User: The target is a DUF7226 domain-containing protein, possibly just one domain: MDTSDFLQADDIYKVILVPSAVDKGFKTDDEIEKFIGVDSAGRQGRYYRLAAEKFGLVFNENNLSTLTVEGQNFVALEDNSSKINFIANIMHRTELFSQAIKYLGGANPKPSLTDLKDWFVQRYPGSENTAERRFSTFEKYLRATRFI
The starting design is this minibinder: MLFERVGERRWALRVRIGDREFRVEVEAAEGSDDAEAAAFLARNLEEMGRDERYRELARSEDAAARIRDSLRALLAAFGFPVESYRIRIERLR
How does it sit?

Advisor: Mainly along its first helix. The binder's Phe40 and, from its third helix, Phe78 rest against a target helix around Asn89. Its Asp33, Glu36 and Glu47 form salt bridges with the target's Lys102, Arg93 and Arg146. All structures and outcomes here are computed predictions, untested by experiment. Each candidate carries binder mutations and is compared with the template, the best design so far.

User: What about leucine 2 to isoleucine with arginine 53 to isoleucine?

Advisor: A large predicted loss, with no reliable pose. Leu2 only grazes the target's Gly105, and Arg53 its Glu78 and Ser82. Isoleucine may suit that polar patch poorly, but such faint contacts explain little.

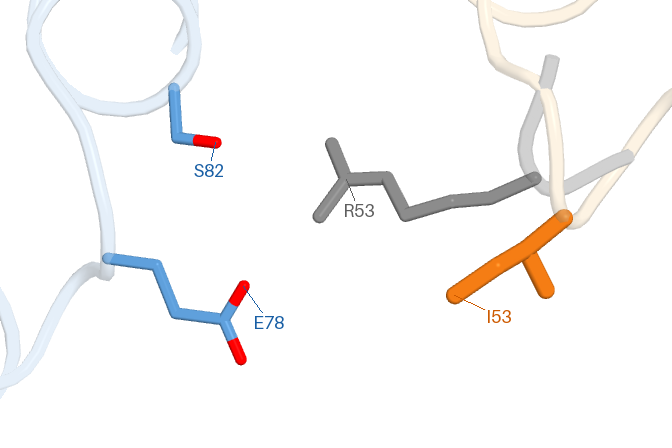
Arginine 53 to isoleucine, overlaid on the template's pose near Glu78 and Ser82, with the old side chain gray, the new orange and target residues blue. Only one of the repeated predictions is pictured each time, with dashes for its possible hydrogen bonds; a bond that most other predictions lack is treated as absent in the text.

User: Alanine 39 to tyrosine and phenylalanine 78 to methionine?

Advisor: The predicted loss is large, and the binder's placement becomes uncertain. Phe78 covers the target's Phe86, Asn89 and Ile90, which flexible methionine may do less well. Tyrosine could also crowd the target's His92 and Ile101.

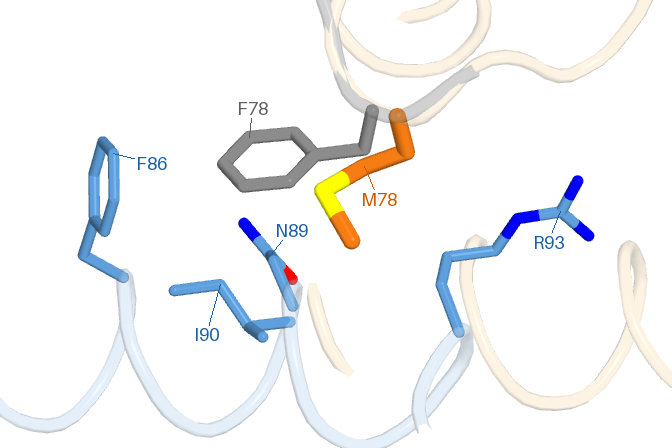
Phenylalanine 78 to methionine, overlaid on the template's pose near Phe86, Asn89, Ile90 and Arg93.

User: Alanine 39 to glycine, plus phenylalanine 40 to methionine?

Advisor: Another large predicted loss. Met40 keeps the ring's contacts with the target's Asn89 and His92, but Gly39 no longer reaches its Ile101, and two links to its Arg93 disappear. Glycine may loosen the helix.

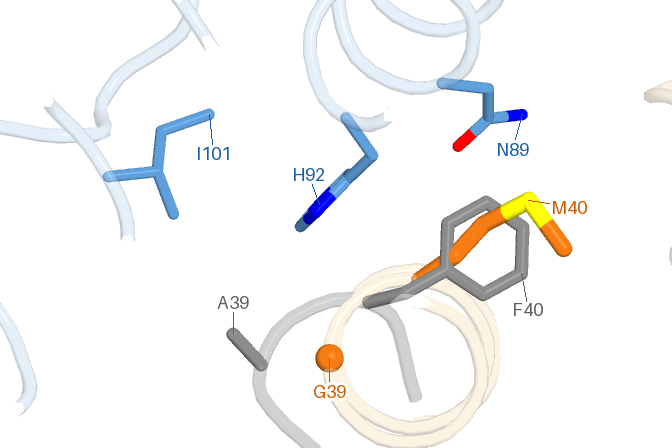
Phenylalanine 40 to methionine and alanine 39 to glycine, with Asn89, His92 and Ile101.

User: Glutamate 36 to arginine and arginine 53 to histidine?

Advisor: They bring a large predicted loss and no dependable pose. Glu36 pairs with the target's Arg93 and Lys102, so reversing its charge plausibly causes repulsion, though His53 may contribute.

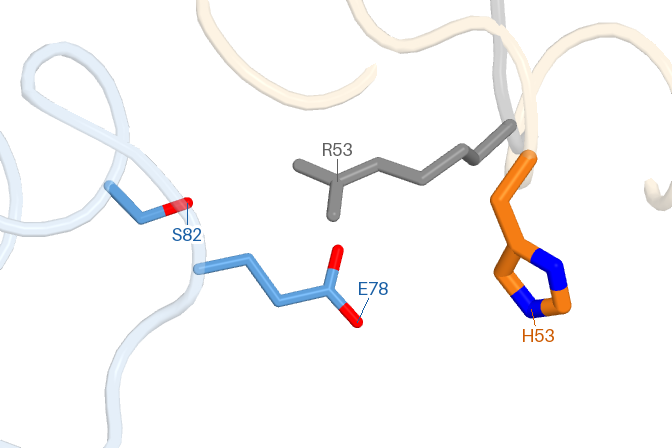
Arginine 53 to histidine, overlaid on the template's pose near Glu78 and Ser82.

User: And glutamate 36 to proline with arginine 53 to proline?

Advisor: The result is a large predicted loss. Pro36 still touches the target's Lys102 but forms neither salt bridge, and Pro53 makes no lasting contact. Both sit in helices, which proline tends to distort, perhaps explaining why the binder's Phe78 leaves the target's Phe86.

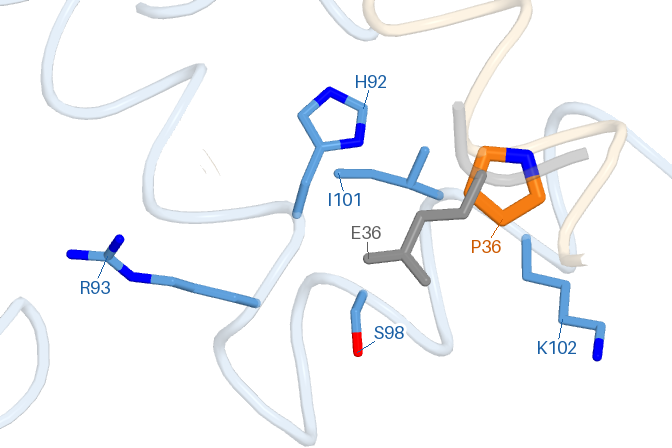
Glutamate 36 to proline, with His92, Arg93, Ser98 and Lys102.

User: Leucine 2 to phenylalanine and glutamate 47 to aspartate?

Advisor: This gives a predicted loss. Phe2 settles against the target's Gly105, while Asp47 keeps the bridge to its Arg146 and adds contact with its Asn85. However, the binder's Glu36, Phe78 and Gly79 lose their bonds to the target's Arg93, which may outweigh those additions.

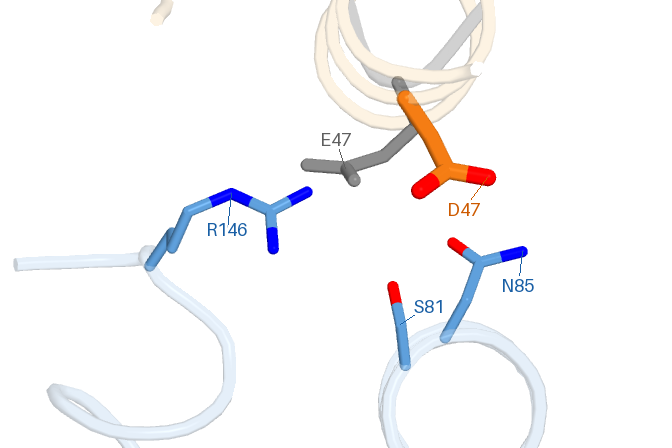
Glutamate 47 to aspartate, with Ser81, Asn85 and Arg146.

User: Aspartate 33 to asparagine with phenylalanine 40 to arginine?

Advisor: A large loss is predicted, without a convincing pose. Asparagine lacks the charge that pairs with the target's Lys102, and arginine replaces the ring against its Asn89 and His92 with a positive group near its Arg93. Either could hurt.

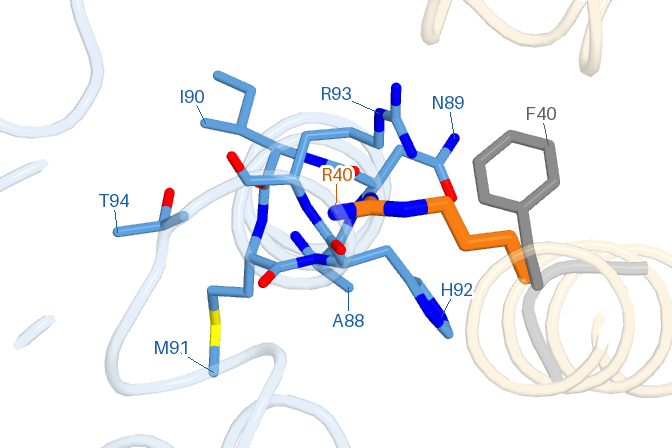
Phenylalanine 40 to arginine, overlaid on the template's pose near Asn89, His92 and Arg93.

User: What of phenylalanine 40 to tyrosine and phenylalanine 78 to tyrosine?

Advisor: The pair produces a large predicted loss and no settled placement. Each ring gains only a hydroxyl, which suggests that at least one fits too snugly around the target's Asn89 to accept an extra polar atom.

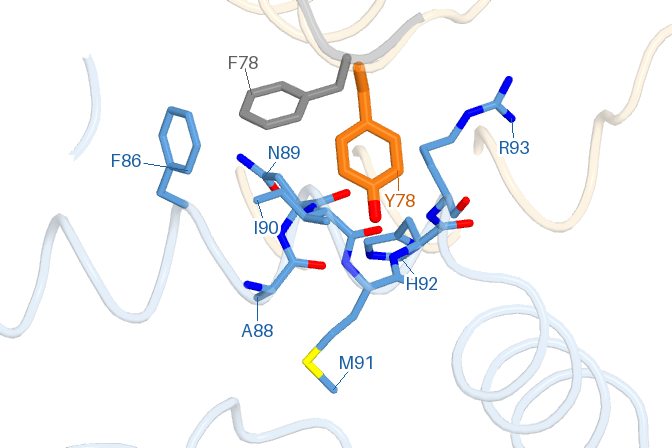
Phenylalanine 78 to tyrosine, overlaid on the template's pose near Phe86, Asn89 and Ile90.

User: Aspartate 33 to glutamate and arginine 43 to tryptophan?

Advisor: A predicted gain, making this the template. Arg43 lay against the target's Ala88 and Phe147 and hydrogen-bonded to its Asn85. Trp43 covers all three plus His92, and keeps a hydrogen bond to the target's Thr145 backbone. Its broad ring probably fills this partly nonpolar patch better. Glu33 may help too, moving its salt bridge from the target's Lys102 to Arg93.

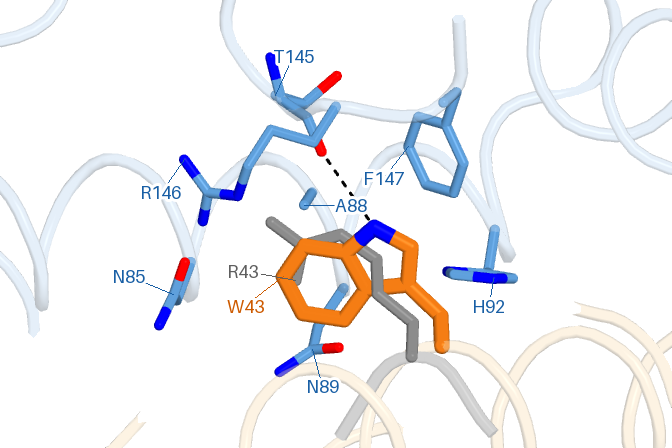
Arginine 43 to tryptophan, with Asn85, Ala88, His92, Thr145 and Phe147.

User: Glutamate 33 to arginine and asparagine 44 to aspartate?

Advisor: Here the prediction is a large loss, with the pose in doubt. Arg33 would face the like charge of the target's Arg93, and Asp44 swaps the amide that hydrogen-bonds to the target's Asn89 for a charge that may be costly to bury.

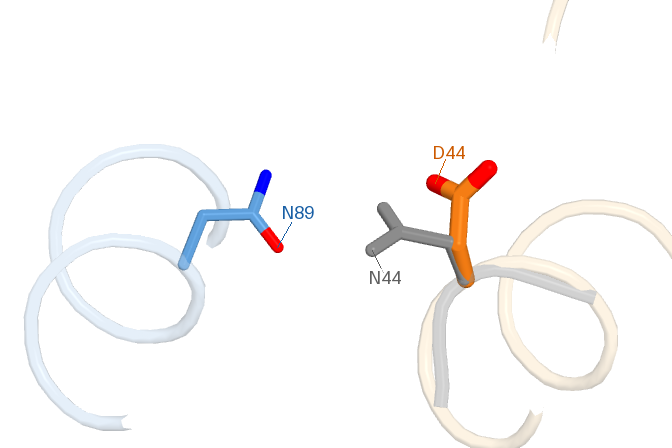
Asparagine 44 to aspartate, overlaid on the template's pose near Asn89.

User: Glutamate 36 to leucine with glutamate 47 to valine?

Advisor: Together they give a predicted gain and are carried forward. Leu36 trades salt bridges with the target's Arg93 and Lys102 for packing against its His92, Ser98 and Lys102. Val47 gives up the target's Arg146 and rests on its Asn85. Exposed salt bridges often contribute little, so nonpolar packing may be worth more here, though neither mutation can be credited alone.

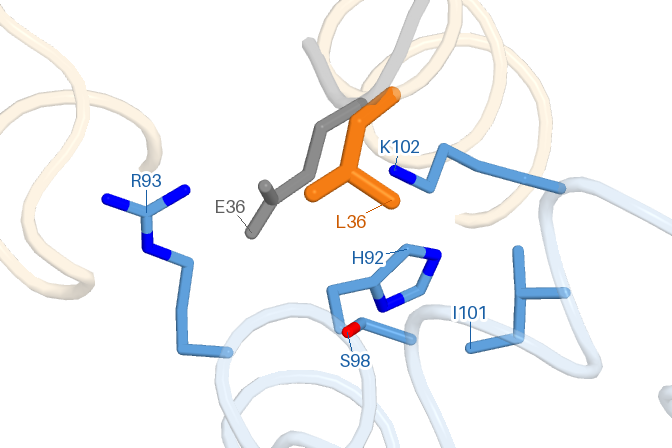
Glutamate 36 to leucine, with His92, Arg93, Ser98 and Lys102.

User: Valine 6 to isoleucine and leucine 13 to alanine?

Advisor: This candidate becomes the template with a predicted gain. Both positions lie in binder strands and make no lasting target contact before or after, so the contacts don't explain it.

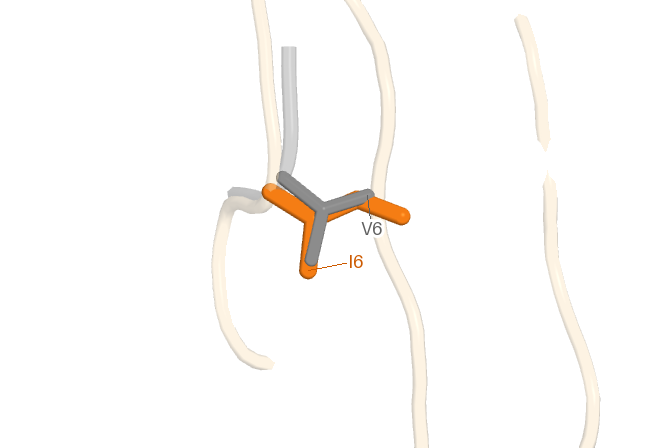
Valine 6 to isoleucine, with no target residue close enough to draw.

User: Arginine 53 to glutamine and phenylalanine 80 to tyrosine?

Advisor: The outcome is a large predicted loss. In the current template, Arg53 forms a salt bridge with the target's Asp79 and a hydrogen bond with its Ser82. Shorter, neutral Gln53 merely brushes Ser82. Tyr80 retains the contact with the target's Arg93, making position 53 the likelier cause, although the binder's Trp43 also loses its backbone hydrogen bond.

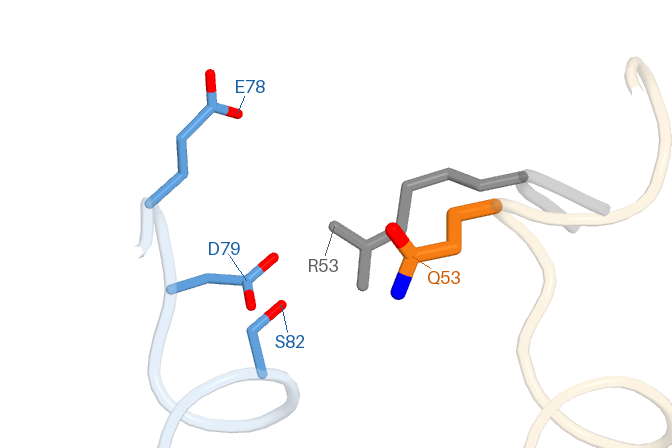
Arginine 53 to glutamine, with Glu78, Asp79 and Ser82.

User: Glutamate 33 to leucine, with phenylalanine 40 to leucine?

Advisor: No trustworthy pose emerges, and the predicted loss is large. Leu33 cannot form a salt bridge with the target's Arg93, and Leu40 lacks a flat face for its Asn89 and His92.

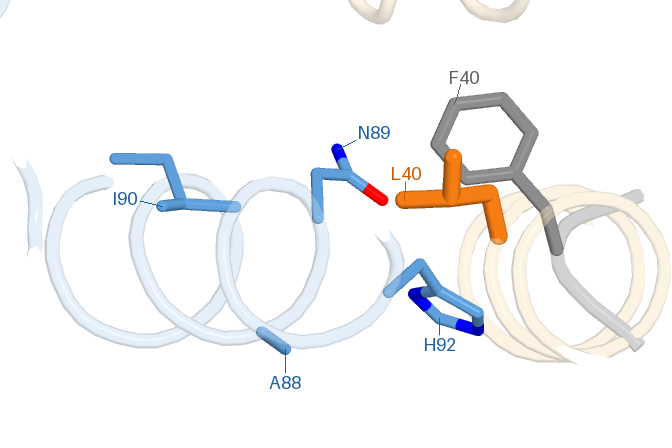
Phenylalanine 40 to leucine, overlaid on the template's pose near Asn89 and His92.

User: What if phenylalanine 40 to leucine comes with alanine 39 to leucine?

Advisor: Again a large predicted loss, with uncertain placement. The binder's Glu33 is intact this time, which casts suspicion on Leu40, but Leu39 could also crowd the target's His92 and Ile101.

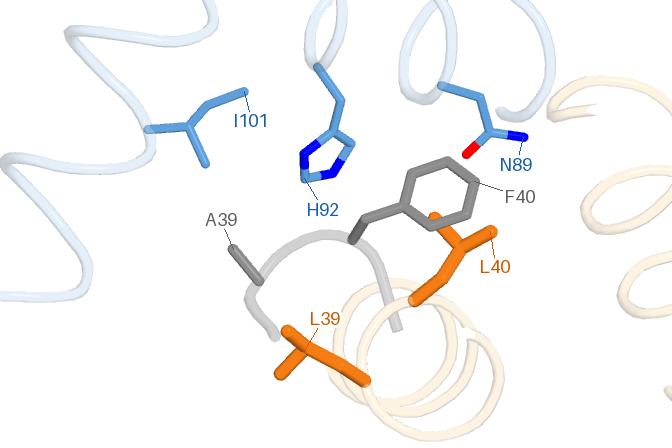
Phenylalanine 40 to leucine and alanine 39 to leucine, with Asn89, His92 and Ile101.

User: Alanine 39 to arginine and phenylalanine 78 to tyrosine?

Advisor: These lead to a large predicted loss and an unresolved pose. Arginine is far longer than the alanine beside the target's His92, and tyrosine brings a hydroxyl toward the target's nonpolar Phe86 and Ile90. Either may fit poorly.

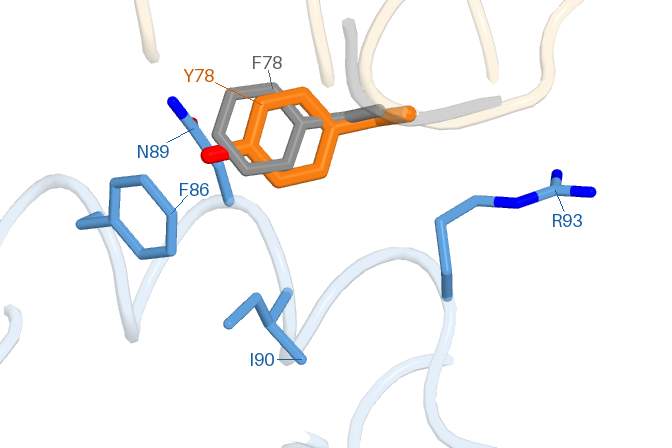
Phenylalanine 78 to tyrosine, with Phe86, Asn89, Ile90 and Arg93.

User: Glutamate 33 to serine and arginine 53 to phenylalanine?

Advisor: The candidate suffers a large predicted loss and finds no reliable position. It removes the charges that pair with the target's Arg93 and Asp79, which may anchor opposite ends of the interface.

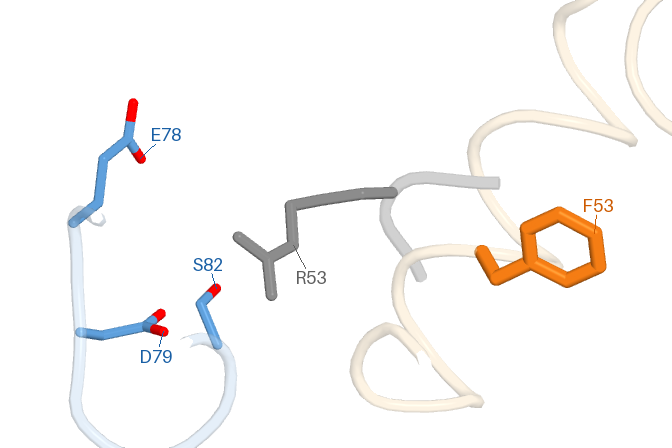
Arginine 53 to phenylalanine, overlaid on the template's pose near Glu78, Asp79 and Ser82.

User: Phenylalanine 78 to tryptophan with phenylalanine 80 to leucine?

Advisor: A large predicted loss, leaving the pose unclear. Tryptophan may be too bulky beside the target's Phe86 and Ile90, and Leu80 removes a ring lying against its Arg93.

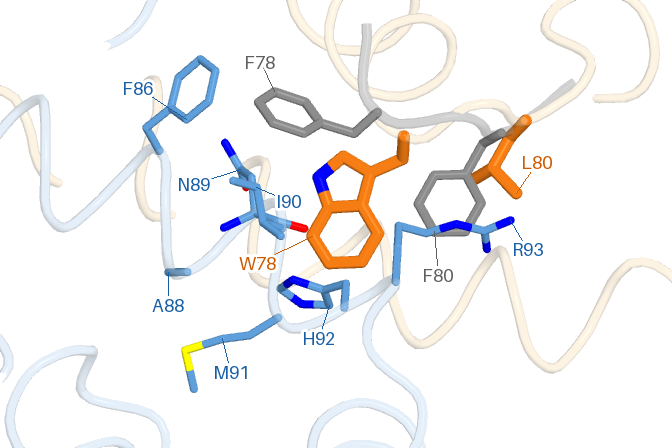
Phenylalanine 78 to tryptophan and phenylalanine 80 to leucine, overlaid on the template's pose near Phe86, Ile90 and Arg93.

User: Which design is best overall?

Advisor: The one carrying Ile6, Ala13, Glu33, Leu36, Trp43 and Val47, a large predicted gain over the start with a confidently modelled interface: MLFERIGERRWAARVRIGDREFRVEVEAAEGSEDALAAAFLAWNLEVMGRDERYRELARSEDAAARIRDSLRALLAAFGFPVESYRIRIERLR

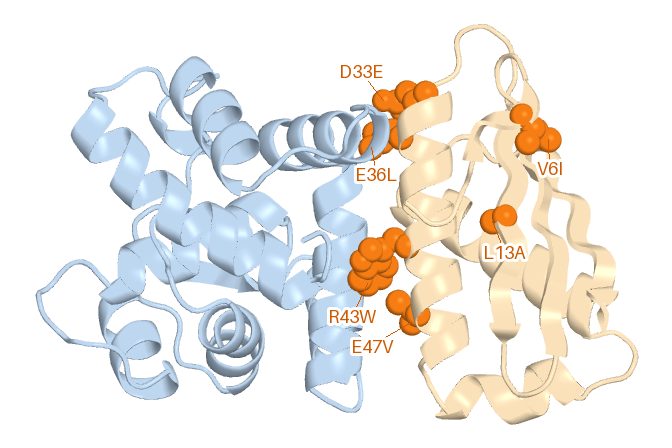
The final complex, target pale blue and binder pale orange, with side chains that differ from the start as orange spheres.

User: So what does this target want from a binder?

Advisor: The predictions favor close packing along the target helix from Asn85 to Arg93. On the binder, that means phenylalanine at 40, 78 and 80, tryptophan at 43, and nonpolar leucine and valine at 36 and 47. Alanine suits 39, and asparagine at 44 hydrogen-bonds to the target's Asn89. At the edges, they favor an acid at binder position 33 for the target's Arg93, and arginine at 53 for its Asp79 and Ser82.

They disfavor replacing those phenylalanines, even with similar residues, changing Ala39, removing either edge charge, putting arginine at 33 or 36, and adding helical prolines. Because the mutations come in pairs, each single-position preference remains an inference.